User: The target is a bacterial cysteine-rich CPCC domain-containing protein, and the binder is a nanobody, numbered sequentially along its chain. How does the starting design sit?

Target: MKYTCPCCGYKTLEEEPPGTFDICSICFWEDDNVQFDDPDYEGGANEESLRQYQKAFLMRHVNQKLPDNNERDPNWIPLFEK

Starting nanobody: EVQLVESGGGLVQPGGSLRLSCTASGMDFWIIMMGWYRQAPGNQRELAATISIDGSTDYADSVKGRFTISRDKNTVYLQMNSLKPEDTAVYYCHLNALDRTLEAHEYWGQGTQVTVSS

Expert: All structures and effects on binding here come from computation, not experiment. The nanobody's Ile32 (CDR1), Ser52, Ile53 and Asp54 (CDR2) and Leu98 (CDR3) cover a target helix bearing Lys55, Leu58, Met59, His61 and Val62. Its Trp30 (CDR1), Thr101 and Leu102 (CDR3) reach a target loop containing Arg72, Trp76, Ile77 and Pro78.

User: The first candidate is Arg100Asp in CDR3, where arginine only grazes target Ile77. Is it predicted to bind worse than the start?

Expert: No, it is predicted to bind better and becomes the running best. Asp100 forms a salt bridge with target Lys82, and binder Asp28 and Trp30 also settle against that lysine, although Thr101 loses a backbone hydrogen bond. Reversing the charge probably suits this positive neighbour.

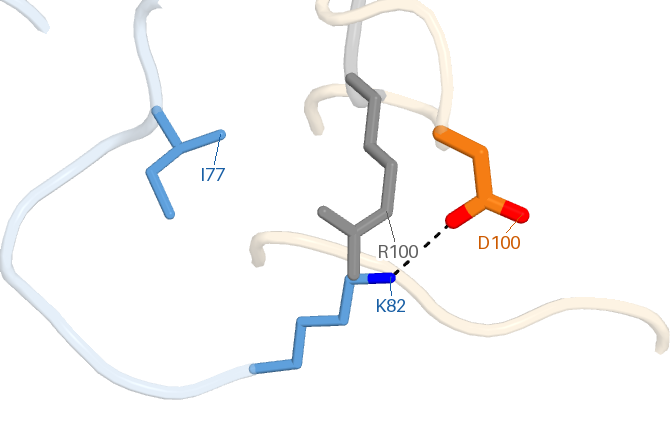
Arg100Asp near target Ile77 and Lys82, with the old side chain gray, the new one orange and target residues blue. Here and below, any dashes link polar atoms that lie close in one sampled model; the discussion ignores those that don't recur across predictions.

User: Trp30 now rests on target Pro78, Phe80 and Lys82, and Ile32 on Leu58, Met59, Val62 and Phe80. Does Trp30Gln + Ile32Met strengthen or weaken the modelled complex?

Expert: It weakens it greatly, leaving no reliable pose. Losing a broad aromatic ring or a compact branched side chain could undo the hydrophobic fit, but the two effects cannot be separated.

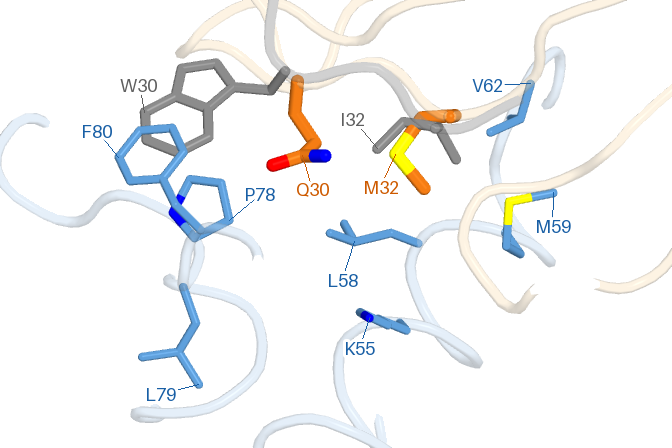
Trp30Gln + Ile32Met near target Leu58, Met59, Val62, Pro78 and Phe80.

User: Leu102 lies against target Trp76 and Pro78, its backbone hydrogen-bonded to Arg72. With Trp30Gln + Leu102Ile, do we lose predicted affinity?

Expert: Yes, predicted affinity falls steeply, and the binder cannot be placed with confidence. Both candidates with Trp30Gln fare badly, which casts suspicion on losing the tryptophan, though isoleucine's different branching may also matter.

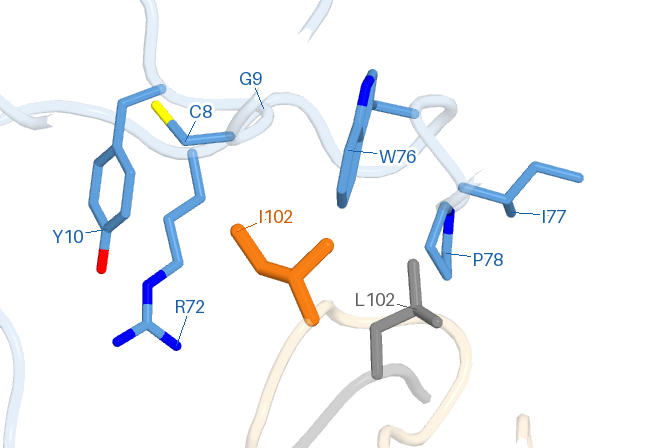
Leu102Ile near target Tyr10, Arg72, Trp76 and Pro78.

User: My budget only covers predicted improvements. Does Asp54Lys + Asp100Ala qualify? Asp54 touches target Met59, and Asp100 pairs with Lys82.

Expert: It doesn't; predicted binding drops sharply, with no dependable pose. Alanine cannot make the salt bridge, and the new lysine may be repelled by target Lys55. Either could be responsible.

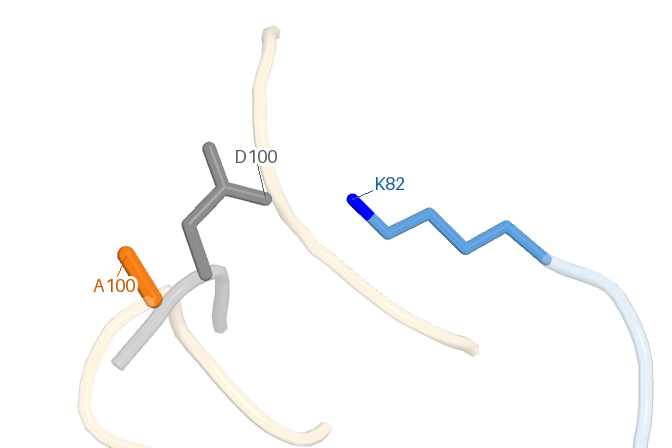
Asp100Ala beside target Lys82, with the variant laid onto the earlier design's pose.

User: Ser56 in CDR2 just brushes target Met59, and His105 in CDR3 has no lasting contact. Is Ser56Asp + His105Tyr expected to bind worse than the running best?

Expert: No, it is expected to bind better, and both mutations are carried forward. Asp56 and binder Asp54 now form salt bridges with target Lys55, while Ser52 and Ile53 lose some packing. Tyr105 stays clear of the target, so charge pairing is the likelier explanation, though neither mutation is tested alone.

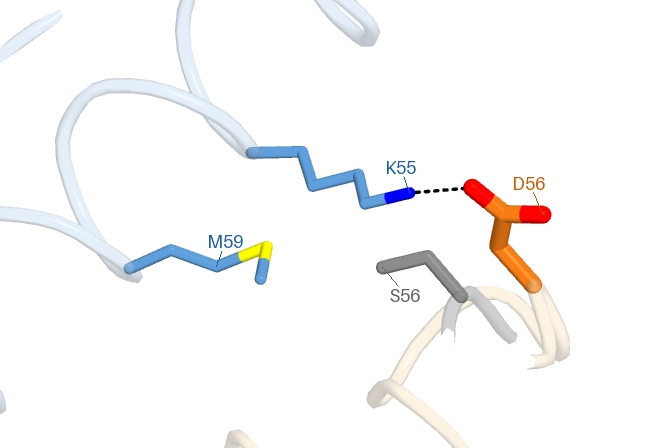
Ser56Asp near target Lys55 and Met59.

User: Phe29 in CDR1 hardly reaches target Lys82, and Asp56 pairs with Lys55. Does Phe29Leu + Asp56Tyr strengthen or weaken the predicted complex?

Expert: It weakens it severely, and no trustworthy pose emerges. Tyrosine gives up the negative charge, and Phe29 might support the shape of CDR1, so the cause remains open.

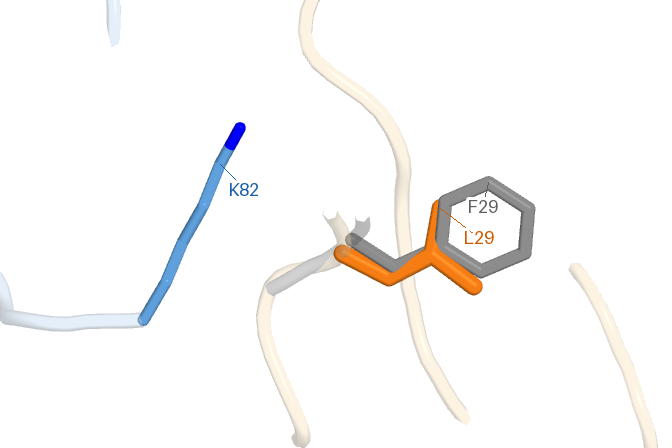
Phe29Leu beside target Lys82.

User: Thr101 again hydrogen-bonds to target Arg72 through its backbone. Does Thr101Gly cost us affinity?

Expert: No, predicted affinity is kept, and the running best stands. Glycine makes the same backbone bond, suggesting that the threonine side chain adds little.

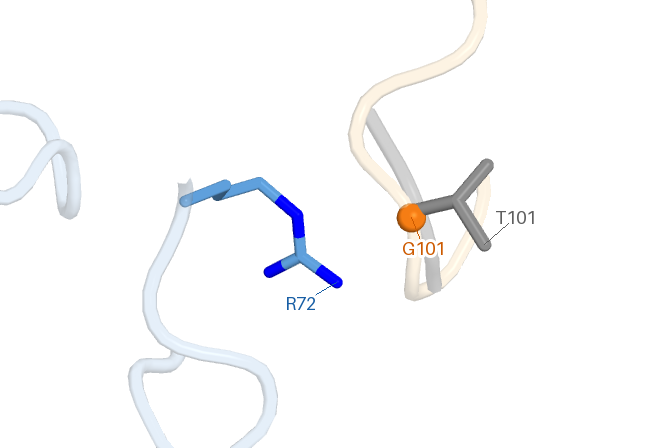
Thr101Gly beside target Arg72.

User: Ile32 sits on target Leu58, Met59 and Val62. Does Ile32Glu qualify as a predicted improvement?

Expert: It doesn't; computed binding goes far down, without a credible pose. This single mutation shows that the position matters. Burying a carboxylate against three hydrophobic side chains probably strips it of water without supplying a partner.

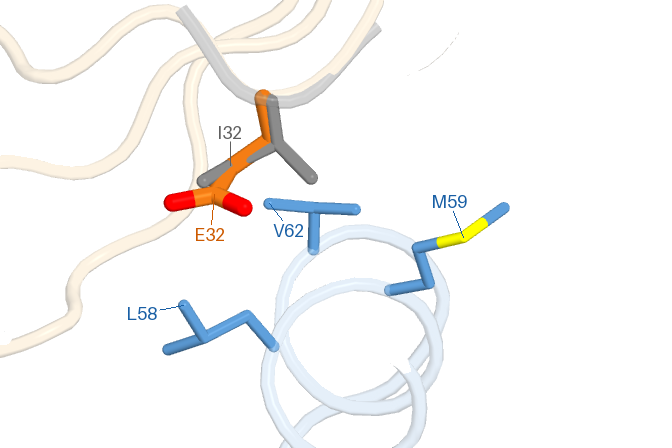
Ile32Glu near target Leu58, Met59 and Val62, with the variant laid onto the earlier design's pose.

User: Ser52 now only skims target Lys55 and Met59. Is Ser52Tyr a worse binder in the predictions?

Expert: No, it is predicted to bind about the same and is not adopted. The ring lies against both residues, so there seems to be room here, but filling it brings no clear gain.

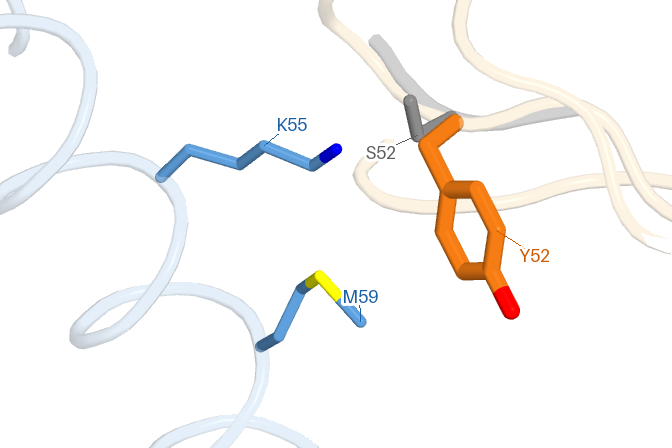
Ser52Tyr near target Lys55 and Met59.

User: Take the same serine along with Glu103 in CDR3, which has no persistent contact. Does Ser52Glu + Glu103Leu strengthen or weaken the modelled complex?

Expert: It does neither, so the running best is unchanged. Glu52 forms a salt bridge with target Lys55 and leans on Met59, while Leu103 stays unengaged. Binder Asp100 and Leu102 gain contacts too. These additions don't explain the flat result.

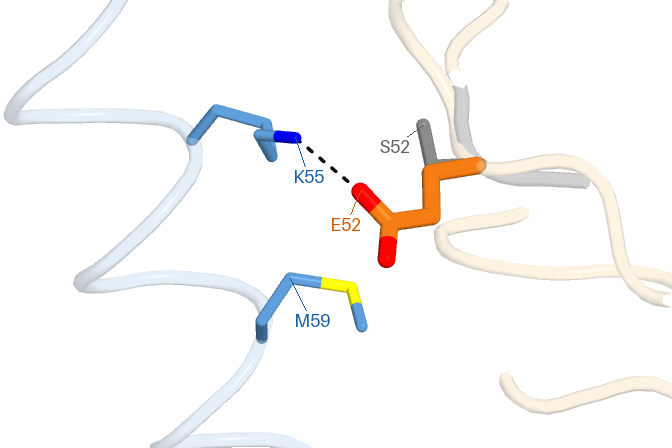
Ser52Glu near target Lys55 and Met59.

User: If we shorten that free glutamate with Glu103Asp, do we lose affinity?

Expert: No, computed affinity holds level, and Glu103 stays. Aspartate also finds no stable partner, so this position probably faces solvent.

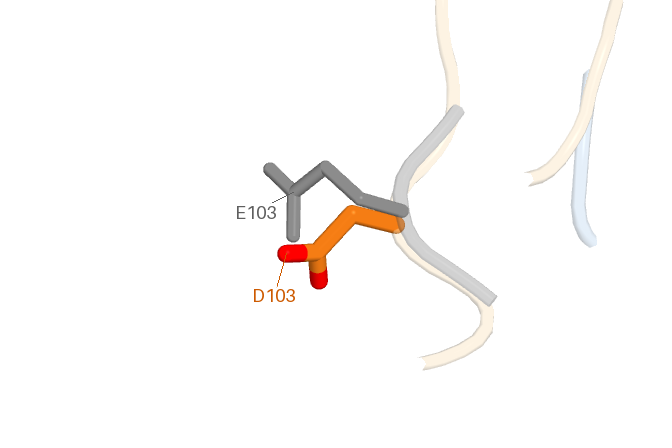
Glu103Asp, with no target residue close enough to be drawn.

User: Asp56 pairs with target Lys55, and Asp100 with target Lys82. Does Asp56Thr + Asp100Arg earn a place in my budget?

Expert: It doesn't; predicted binding goes down. The pose shifts, Thr56 has no regular contact, and Arg100 makes a backbone hydrogen bond to target Arg72. Both salt bridges vanish, as does one between binder Asp28 and target Lys82. Lost charge pairing probably outweighs the packing gained elsewhere.

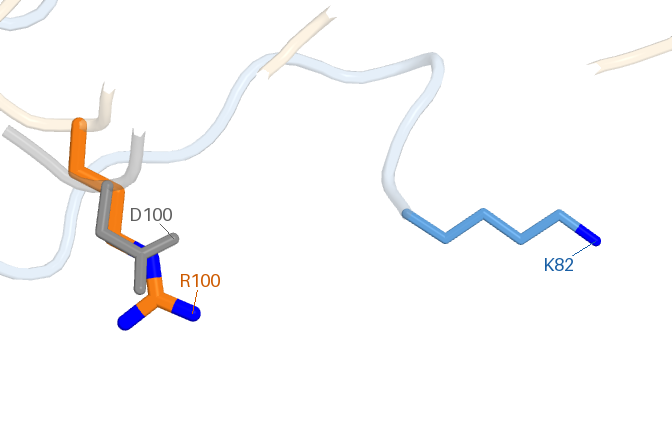
Asp100Arg beside target Lys82.

User: Thr101 has its backbone bond to target Arg72, and Glu103 remains free. Is Thr101Gly + Glu103Leu expected to bind worse?

Expert: No, expected binding is about the same, and neither is kept. Gly101 only grazes target Arg72, but binder Asp100 picks up a backbone bond to it, perhaps compensating. Leu103 again has no lasting contact.

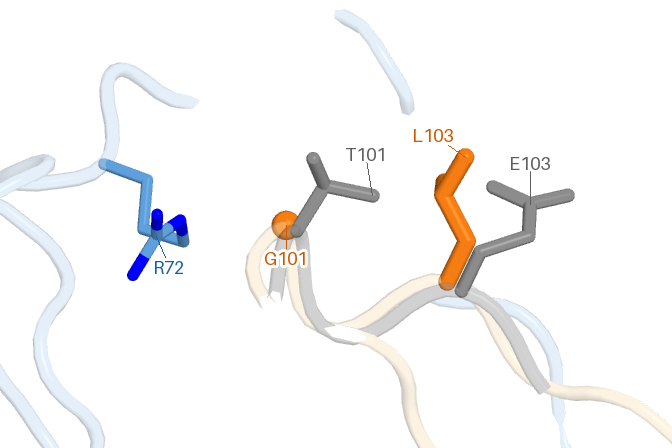
Thr101Gly + Glu103Leu near target Arg72.

User: Met33 in CDR1 rests on target Met59, and Ser52 skims Lys55 and Met59. Does Met33Ile + Ser52Glu strengthen or weaken the predicted complex?

Expert: It strengthens it and becomes the running best. Ile33 keeps the contact with target Met59, and Glu52 lies against Met59 while pairing with Lys55. Binder Leu102 gains packing on target Phe57 and His61, and Asp100 a backbone bond to Arg72. Ser52Glu gave no gain alongside Glu103Leu, so the more rigid isoleucine may help, alone or through the combination.

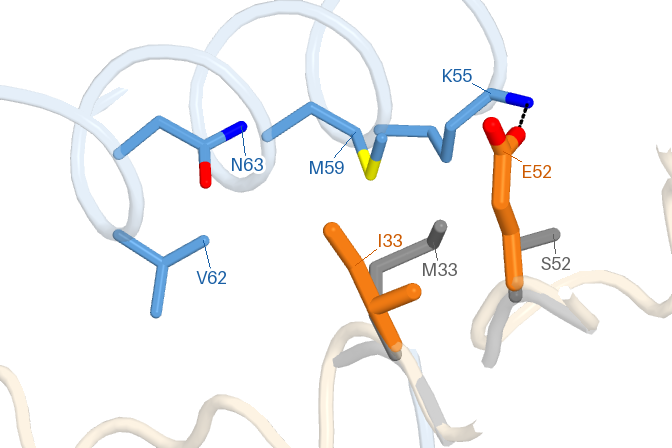
Met33Ile + Ser52Glu near target Lys55, Met59, Val62 and Asn63.

User: Ile53 now touches target Phe80, and Asp54 lies against Lys55 in a salt bridge. With Ile53Leu + Asp54Ser, do we lose affinity?

Expert: Yes, predicted affinity falls. Leu53 reaches target Leu58 as well as Phe80, and Ser54 hydrogen-bonds to Lys55. A neutral hydrogen bond may be a poor substitute for the charge pair, though the leucine could share responsibility.

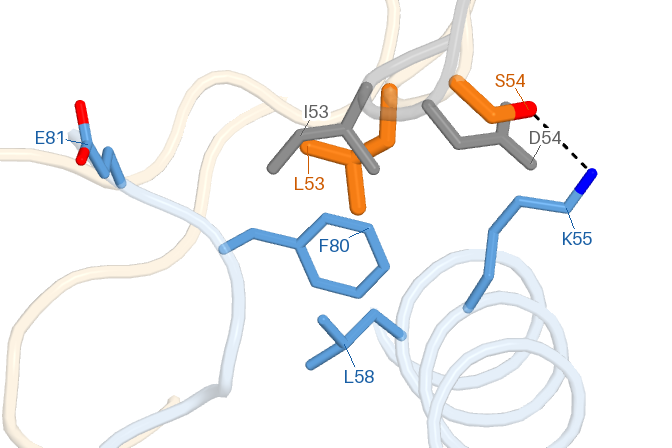
Ile53Leu + Asp54Ser near target Lys55, Leu58, Phe80 and Glu81.

User: Glu52 and Asp56 both pair with target Lys55, and Glu52 also touches Met59. Does Glu52Ser + Asp56Ser qualify as a predicted improvement?

Expert: It doesn't; modelled binding declines. Ser52 still touches target Met59 and Ser56 brushes it, but both salt bridges disappear, along with that of binder Asp54. This suggests that the acids work as a cluster, which new packing elsewhere cannot replace.

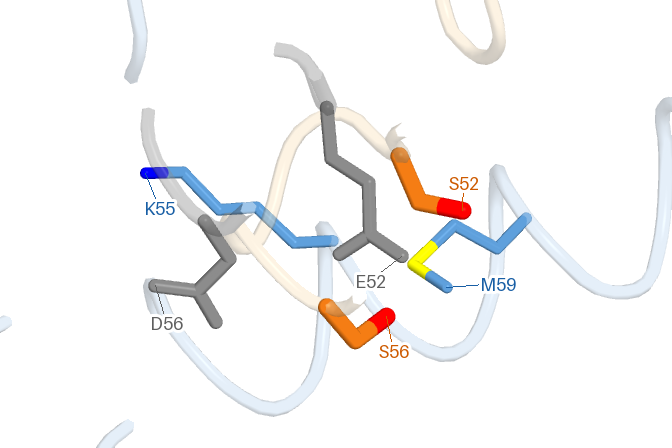
Glu52Ser + Asp56Ser near target Lys55 and Met59.

User: Asp54 pairs with target Lys55, and Ala104 in CDR3 sits on target Val62. Is Asp54Tyr + Ala104Gln predicted to bind worse than the running best?

Expert: Yes, it is predicted to bind far worse. Tyr54 lies against target Arg51, Lys55 and Leu79 and hydrogen-bonds to Gln54 and the Leu79 backbone. Yet the salt bridge is gone, Gln104 only grazes target His61 and Val62, and binder Asp28 loses hold of Lys82. The tyrosine's new contacts apparently cannot repay those losses, and either mutation may be the cause.

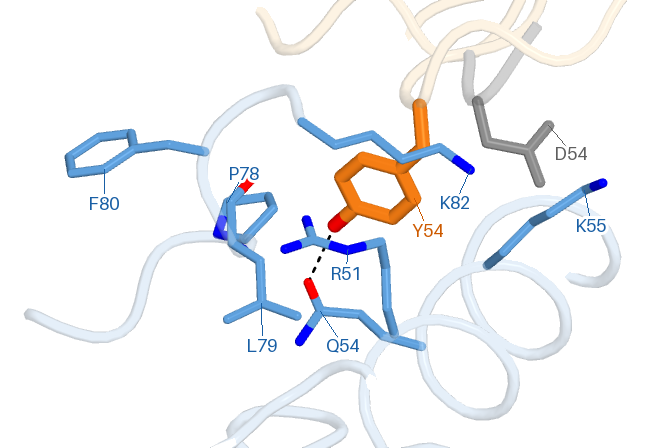
Asp54Tyr near target Arg51, Gln54, Lys55 and Leu79.

User: Thr101 now makes only glancing contact with target Arg72. Does Thr101Lys strengthen or weaken the modelled complex?

Expert: It does neither, and the running best stands. Lysine's contact is just as faint. As with glycine, the side chain here seems to matter little.

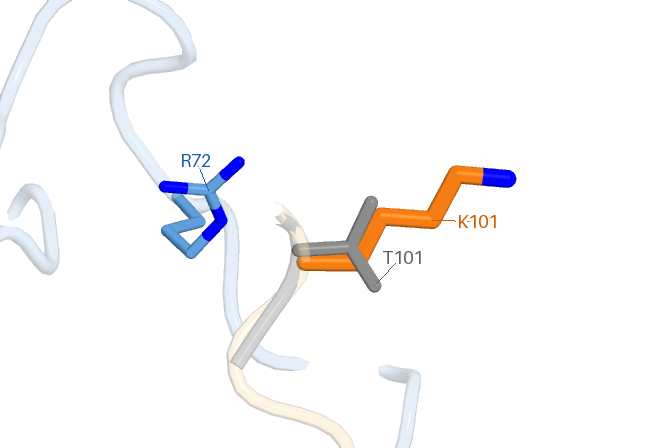
Thr101Lys beside target Arg72.

User: Which design is best overall?

Expert: The one carrying Met33Ile + Ser52Glu + Ser56Asp + Arg100Asp + His105Tyr. It is predicted to bind far better than the start, with moderate confidence in the modelled interface.

Final nanobody: EVQLVESGGGLVQPGGSLRLSCTASGMDFWIIIMGWYRQAPGNQRELAATIEIDGDTDYADSVKGRFTISRDKNTVYLQMNSLKPEDTAVYYCHLNALDDTLEAYEYWGQGTQVTVSS

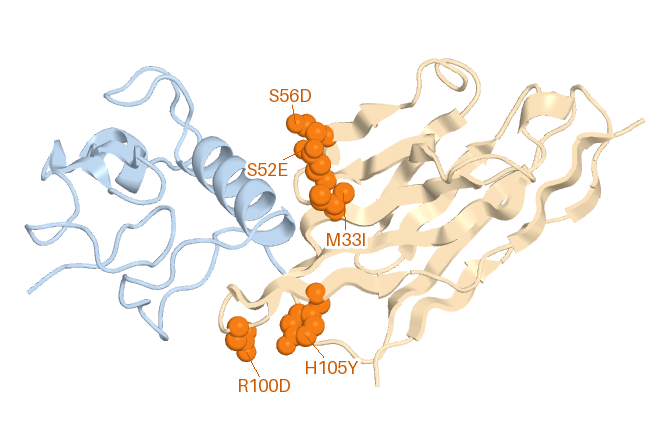
The whole final complex, with the target pale blue, the binder pale orange and side chains that differ from the start as orange spheres.

User: What does this target want from a binder?

Expert: The predictions favor a hydrophobic centre with acids on either side. Binder Ile32, Ile33 and Leu98 cover the target helix at Leu58, Met59 and Val62, with Ala104 also on Val62. Binder Trp30 spreads its ring across target Ile77, Pro78, Phe80 and Lys82, and Leu102 fits against Phe57, His61, Arg72 and Trp76. The clearest evidence is against an acid at position 32; the case for keeping Trp30, Leu102 and a small residue at 104 rests on contacts and paired mutations.

Around that centre, the predictions favor binder Glu52, Asp54 and Asp56 facing target Lys55, and Asp28 and Asp100 facing target Lys82. Avoid trading these acids for neutral or positive side chains, since every candidate that does so is predicted to bind worse. Binder positions 101 and 103 tolerate the mutations tried, and extra contacts alone do not guarantee better predicted binding.